Q: The target is D-fructose-6-phosphate amidotransferase from Chloroflexota: MSAYVVANVSINDPESYKSYSSQVPDTIAMYGGKFLVRGGGSKVLEGEWEPARTVIIEFPDMDSLNNWYYSKEYQAIIGIRETAATSNVFVVEGV

The starting design is a 63-residue minibinder: GPESKEEFQARLKRIMEDPNGEEEALRALEAWKKLVSPGDAEEATDYLDILIHVARQERRKAQ

Backbone model:
């Protein structure tokens, strides 16, 4: 079963966030990840949602996703995101 | 010489300082993508998306 990272990101410091975001592709590729959504336009259909940049990353399975998230490579850059943006991040299994 | 990745991204930033710059920035990106590697194109696309989201956020705060 594929596994998904879903993030909603409110960017406070765009230049710092750029330095984080430009490094993410190499980290996810190491674990078989690929972007499905990377900041595309969005529209709220129902509910109360804050407009935000949405990112969705697909991995082959939950183990691959976990190996990426806790990897030395991703953990080396996560602090940049935490400083540059306010994020909500969760993971979910696909069908 | 040809415009570097850094020079182009600086140009995107300048265009987006105009509240009405989004359409011009998107056109500039599409033209520049034809001239560069897929990796550089993807990075510039991501940067423009970042700038667009920030600009929209700032407009909401100003209302």
């Amino acid at each position: 079963m594929s596994a998904y990272v879903v993030a909603n990101v409110s960017i406070n410091d765009p230049e710092s966030y750029k330095s984080y975001s430009s490094q993410v592709p190499d980290t996810i590729a190491m674990y078989g990840g690929k972007f499905l959504v990377r900041g595309g336009g969005s529209k709220v259909l129902e509910g109360e949602w804050e407009p935000a940049r949405t990112v969705i990353i697909e991995f082959p399975d939950m183990d691959s996703l976990n190996n990426w998230y806790y990897s030395k490579e991703y953990q080396a850059i996560i602090g940049i995101r935490e400083t540059a943006a306010t994020s909500n991040v969760f993971v979910v299994e696909g069908v | 010489g040809p415009e570097s990745k850094e020079e182009f991204q600086a140009r995107l930033k300048r265009i987006m300082e105009d509240p009405n710059g989004e359409e011009e920035a998107l056109r500039a990106l599409e033209a520049w993508k034809k001239l560069v590697s897929p990796g550089d194109a993807e990075e510039a696309t991501d940067y423009l998306d970042i700038l667009i989201h920030v600009a929209r956020q700032e407009r909401r705060k100003a209302q």

Where do they meet?

A: Mainly along binder helix 3. It lies against target helix residues P14, E15, Y17, K18, S21 and S22, strand residues including I11, R38 and R53, and loops around G39 and P51. All structures and binding effects here are computed predictions, not laboratory measurements.

Q: Each variant mutates the incumbent, the best binder so far. What about Q9->E + H53->Q + Q57->R? Q9, on helix 1, hydrogen-bonds to target K18, while H53 and Q57 bond to the target backbone at G39 and I11.

A: It is expected to be a weaker binder. E9 forms a salt bridge with target K18 and R57 adds bonds to target S10 and N12, but Q53 loses target G39. Extra polar contacts may not repay the cost of shedding water.

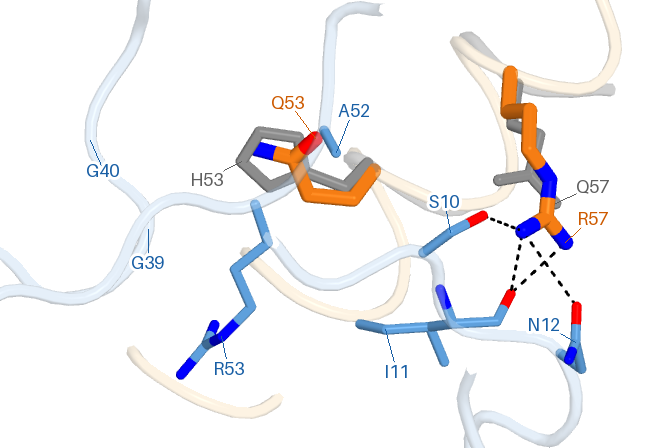
H53->Q and Q57->R near target S10, N12 and G39, with old side chains gray, new ones orange and target residues blue. Dashes in these pictures mark polar contacts in a single prediction; some don't hold up in repeat predictions, and the text doesn't count them.

Q: And D46->N + D49->T? D46 forms salt bridges with target R38 and R53 and a hydrogen bond with S21; D49 only grazes the arginines and target G39.

A: The pair is predicted to destabilize the complex. N46 hydrogen-bonds to all three partners, and T49 meets target G39 and R53, but the salt bridges disappear. The arginines probably favor a negative charge nearby.

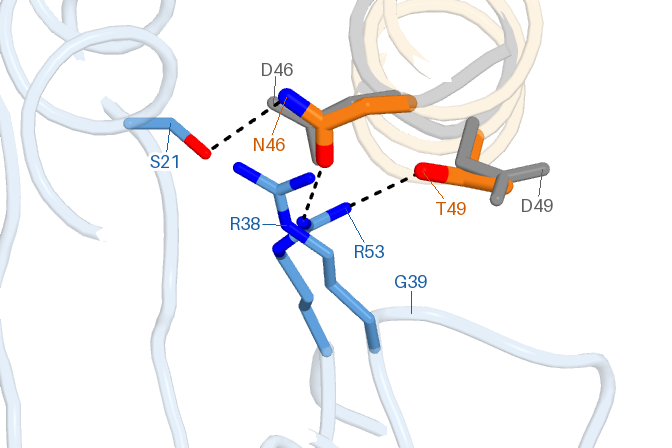
D46->N and D49->T beside target S21, R38, G39 and R53.

Q: D46->E + Q57->H changes the acid at those arginines and the residue bonded to target I11. What follows?

A: A much weaker binder is expected. E46 keeps both salt bridges, but H57 has no lasting contact and H53 loses its bond to target G39. Lost backbone bonds may matter, as may the longer acid.

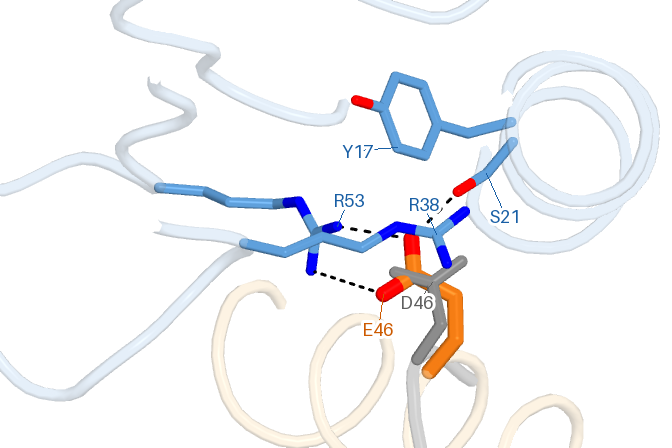
D46->E among target Y17, S21, R38 and R53.

Q: How about Q9->S + D46->E + Y47->F? Q9 bonds to target K18 and D46 to the arginines; Y47 rests against target E15 and K18, hydrogen-bonding to E15.

A: This is predicted to destabilize the complex greatly. S9 and E46 keep their partners, but F47, lacking the hydroxyl, loses target E15. That loss and the extra length of E46 are both plausible causes.

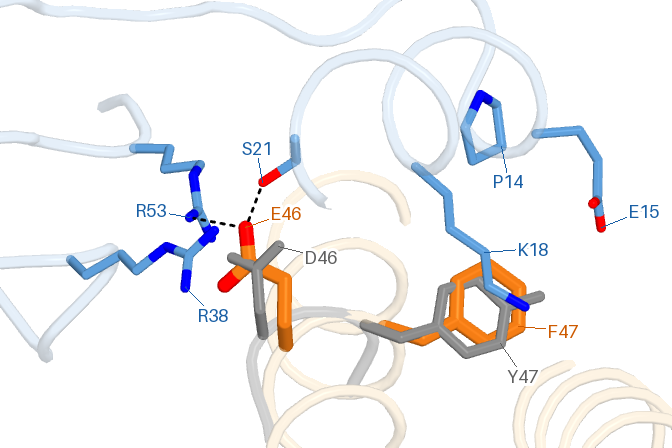
D46->E and Y47->F with target E15, K18, R38 and R53.

Q: What of Q9->M + L35->E? Q9 has its bond to target K18, while L35, on helix 2, has no regular target partner.

A: Predicted binding is essentially unchanged, and the incumbent stays. M9 only brushes target K18 and E35 finds no partner, suggesting that the bond from Q9 is dispensable.

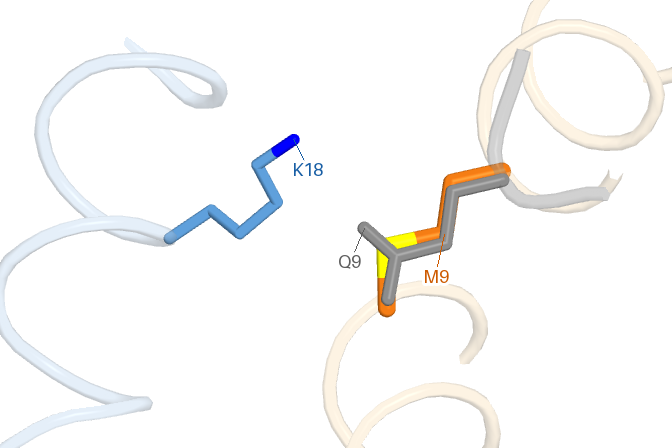
Q9->M beside target K18.

Q: And E43->Y + H53->F? E43 leans on target S22, and H53 on target G39 and R53.

A: The variant is expected to be a far weaker binder. Y43 adds a bond to target K18, and F53 lies against target S10, I11, A52 and R53. Losing the backbone bond to G39 may contribute, but the contacts hardly explain so large a drop.

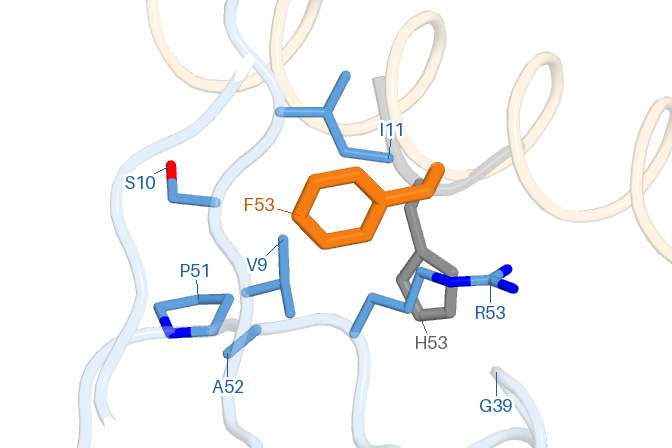
H53->F near target S10, I11, G39, A52 and R53.

Q: What does E42->Q + D49->N + I50->Y do? E42 pairs with target R38, D49 skims the arginines, and I50 nestles among target I11, P14, Y17 and K18.

A: It is predicted to destabilize the complex severely, leaving no reliable placement for the binder. Tyrosine may be too bulky for the I50 site, though the mutations also remove two negative charges.

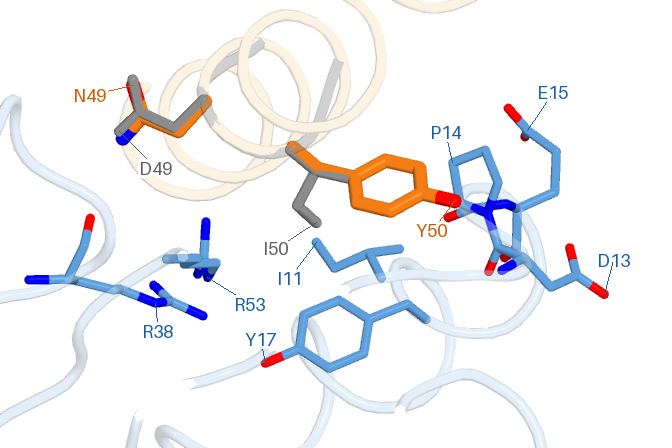
I50->Y and D49->N, laid onto the earlier design's pose, near target I11, P14, Y17 and R53.

Q: What about D49->S + H53->Q + R60->Q? D49 has only glancing contacts, H53 bonds to the backbone of target G39, and R60 rests on target P51.

A: This is expected to be a stronger binder, and becomes the incumbent. S49 touches target G39 and hydrogen-bonds to R53. Q53 fits against target I11, A52 and R53 and bonds to the backbone of P51, which Q60 still touches. H53->Q also appears in a losing variant without that backbone bond, so its value probably depends on its neighbors.

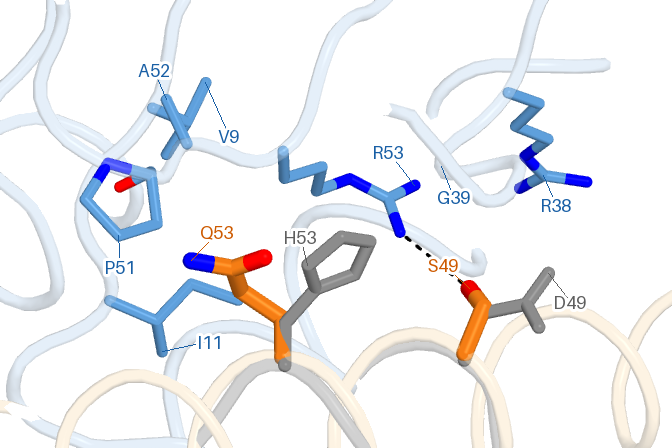
H53->Q and D49->S with target I11, G39, P51, A52 and R53.

Q: From there, what about E42->W + Y47->W + I50->F? The old residues meet target R38, E15 and K18, and the patch around I11.

A: A far weaker binder is expected, with no trustworthy bound arrangement. Three large rings may crowd the interface, and tryptophan cannot replace the salt bridge of E42.

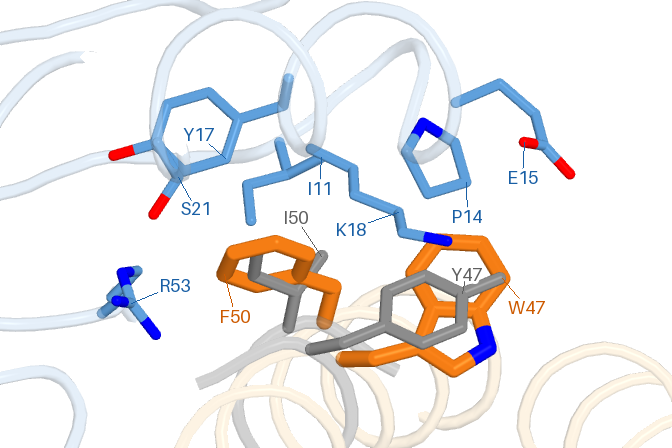
I50->F and Y47->W near target I11, P14, E15, Y17 and K18.

Q: And K13->Q + S49->V? K13, on helix 1, lies against target E15; S49 bonds to target R53.

A: Together they are predicted to destabilize the complex sharply. Q13 scarcely reaches target E15, and V49 touches target G39 but cannot make the serine's bond. I50 also loses target K18, and Q53 loses target I11, so branched valine may be nudging the helix.

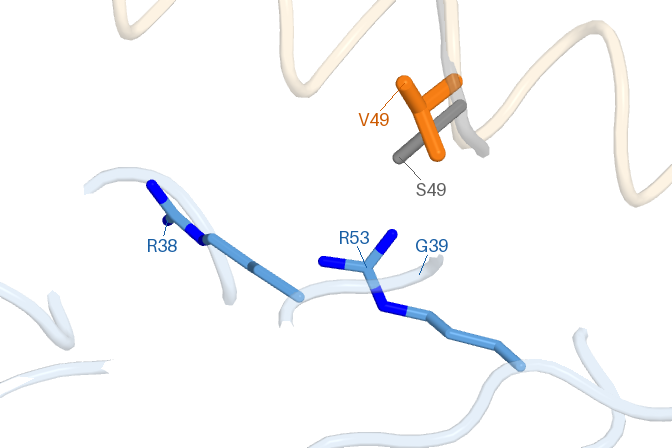
S49->V beside target R38, G39 and R53.

Q: How does K13->R + Y47->S + I50->V fare? K13 and Y47 both touch target E15, and I50 covers the patch around target I11.

A: It is expected to be a much weaker binder, and its position on the target is uncertain. Smaller side chains at 47 and 50 probably leave the central interface underfilled.

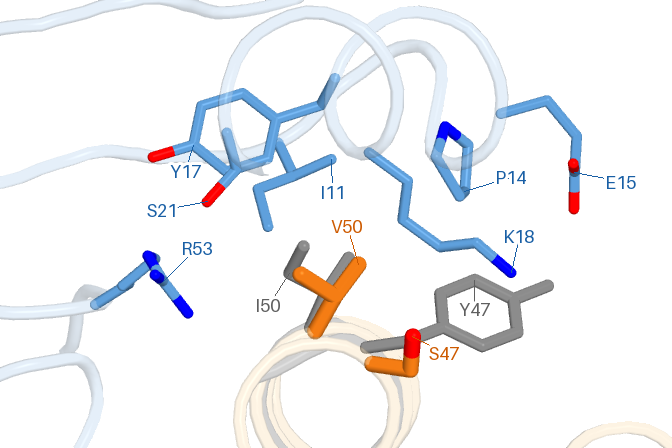
I50->V and Y47->S near target I11, P14, E15 and K18.

Q: What about K13->Y + E43->K, where the old residues touch target E15 and S22 respectively?

A: The prediction is a destabilized complex. Both new side chains keep only faint contact with those partners. K43 may also bring unwelcome positive charge toward a site rich in basic residues.

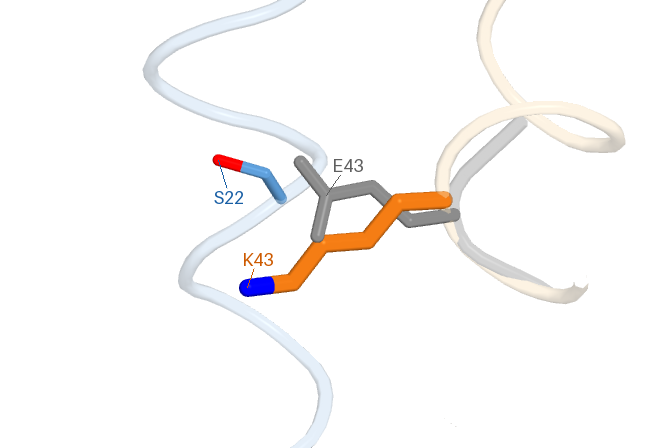
E43->K beside target S22.

Q: And E42->K + D46->E + Y47->F? Both acids pair with target R38, D46 also with R53, and Y47 bonds to target E15.

A: This variant is expected to be a far weaker binder. E46 retains its salt bridges, but K42 loses target R38 and F47 loses target E15. Charge repulsion at 42 may compound two mutations already seen together in a losing variant.

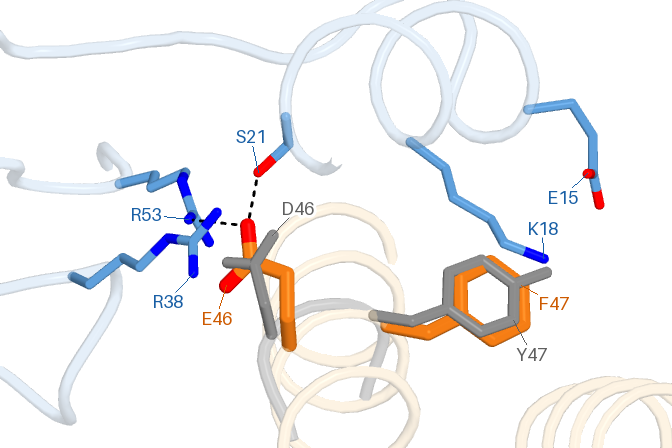
D46->E and Y47->F among target E15, K18, S21, R38 and R53.

Q: What happens with V54->F + Q57->Y? V54 sits on target I11 and P14; Q57 touches target S10 and bonds to the backbone of I11.

A: They are predicted to destabilize the complex. F54 adds target N12, but Y57 keeps only target S10, and Q53 loses target I11 and A52. The missing backbone bond is a likely contributor.

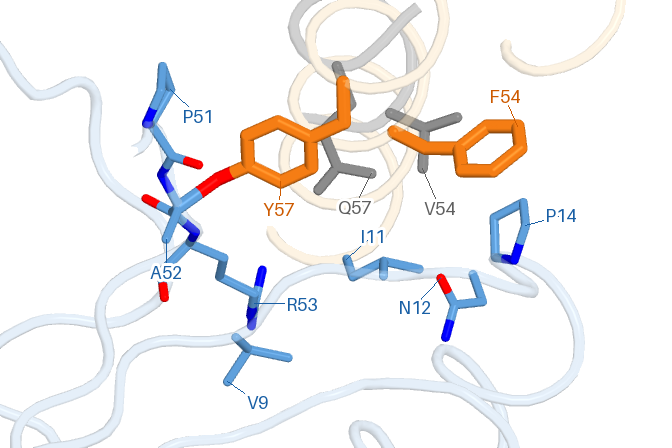
Q57->Y and V54->F near target I11, N12, P14 and A52.

Q: And R56->T + Q60->F? R56 just brushes target S42, and Q60 rests on target P51.

A: These mutations are predicted to stabilize the complex and are carried forward. T56 reaches target P51, while F60 covers target E50 and P51, although S49 slips off target G39. The proline ring plausibly suits a methyl group and an aromatic face, but neither mutation can be credited alone.

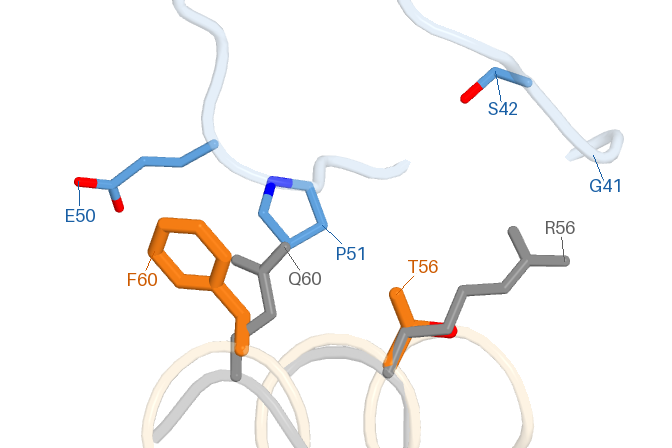
Q60->F and R56->T with target S42, E50 and P51.

Q: What of D46->G + Y47->D + F60->Y? D46 holds the target arginines and S21, Y47 meets target E15 and K18, and F60 covers target E50 and P51.

A: A much weaker binder is expected. D47 gains a salt bridge to target K18 and Y60 keeps its partners, but G46 holds nothing and E42 loses target R38. Releasing the arginines probably costs heavily, and glycine may loosen the helix.

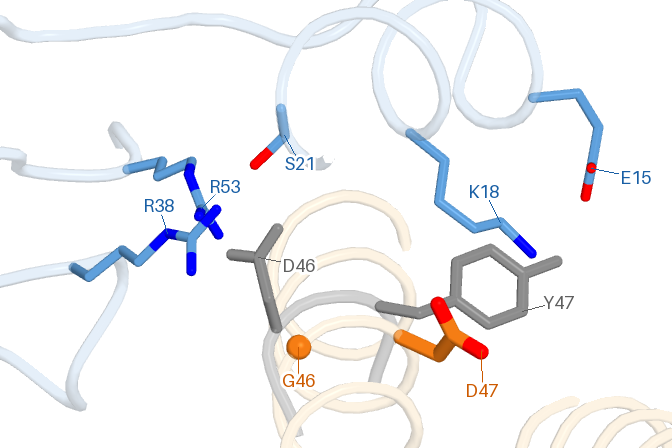
Y47->D and D46->G near target E15, K18, R38 and R53.

Q: How about Q53->E + V54->F? Q53 contacts target I11 and P51 through R53, and V54 touches target I11 and P14.

A: Predicted stability is about the same, so the incumbent remains. E53 packs similarly but bonds to the backbone of target A52, and F54 keeps the valine's partners. This tolerance hints that Q57->Y is the costlier half of V54->F + Q57->Y.

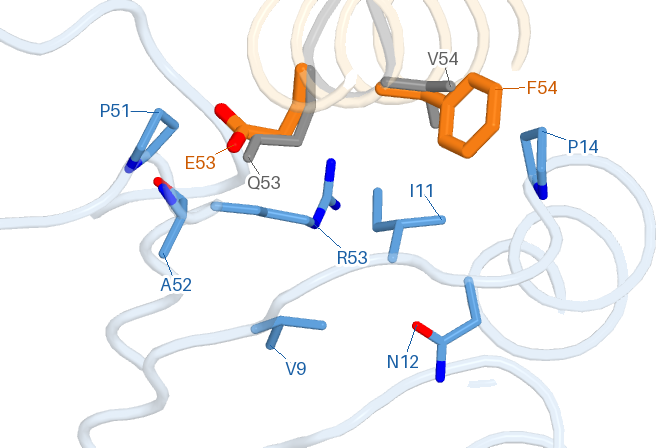
Q53->E and V54->F beside target I11, P14, A52 and R53.

Q: And Y47->K + S49->R + F60->A? Y47 bonds to target E15, S49 bonds to target R53, and F60 lies over target E50 and P51.

A: This is predicted to destabilize the complex drastically, with no dependable structure to inspect. Positive charges facing target K18 and R53, plus the loss of two aromatic rings, could explain it.

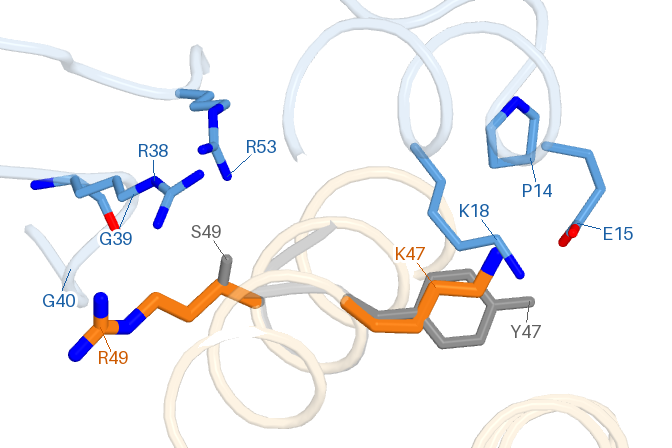
Y47->K and S49->R, laid onto the earlier design's pose, near target E15, K18, R38 and R53.

Q: Which design is best overall?

A: The one carrying D49->S + H53->Q + R56->T + R60->F, expected to be a far stronger binder than the start, with a confidently modelled interface: GPESKEEFQARLKRIMEDPNGEEEALRALEAWKKLVSPGDAEEATDYLSILIQVATQERFKAQ

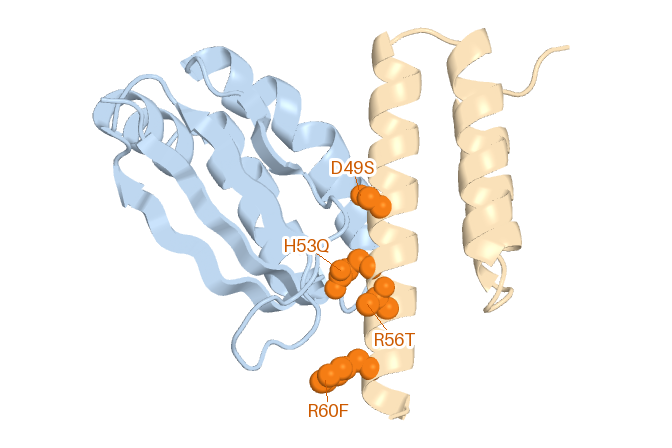
The whole final complex, with the target pale blue, the binder pale orange and side chains that differ from the start as orange spheres.

Q: What does this target want from a binder?

A: The predictions favor a helix with isoleucine at 50 against target I11, P14, Y17 and K18, tyrosine at 47 bonding to target E15, and aspartate at 46 pairing with target R38 and R53, supported by an acid at 42. Every variant altering those positions has weaker predicted binding, though always with other mutations present.

Around that center, they favor a small hydrogen-bonding residue at 49, glutamines at 53 and 57 reaching the target backbone, and threonine at 56 with phenylalanine at 60 over target P51. Glutamate at 53 with phenylalanine at 54 appears tolerated, as do changes at 9 and 35. The predictions argue against resizing I50, lengthening or neutralizing D46, removing the hydroxyl of Y47, and placing positive charge opposite the target's basic residues.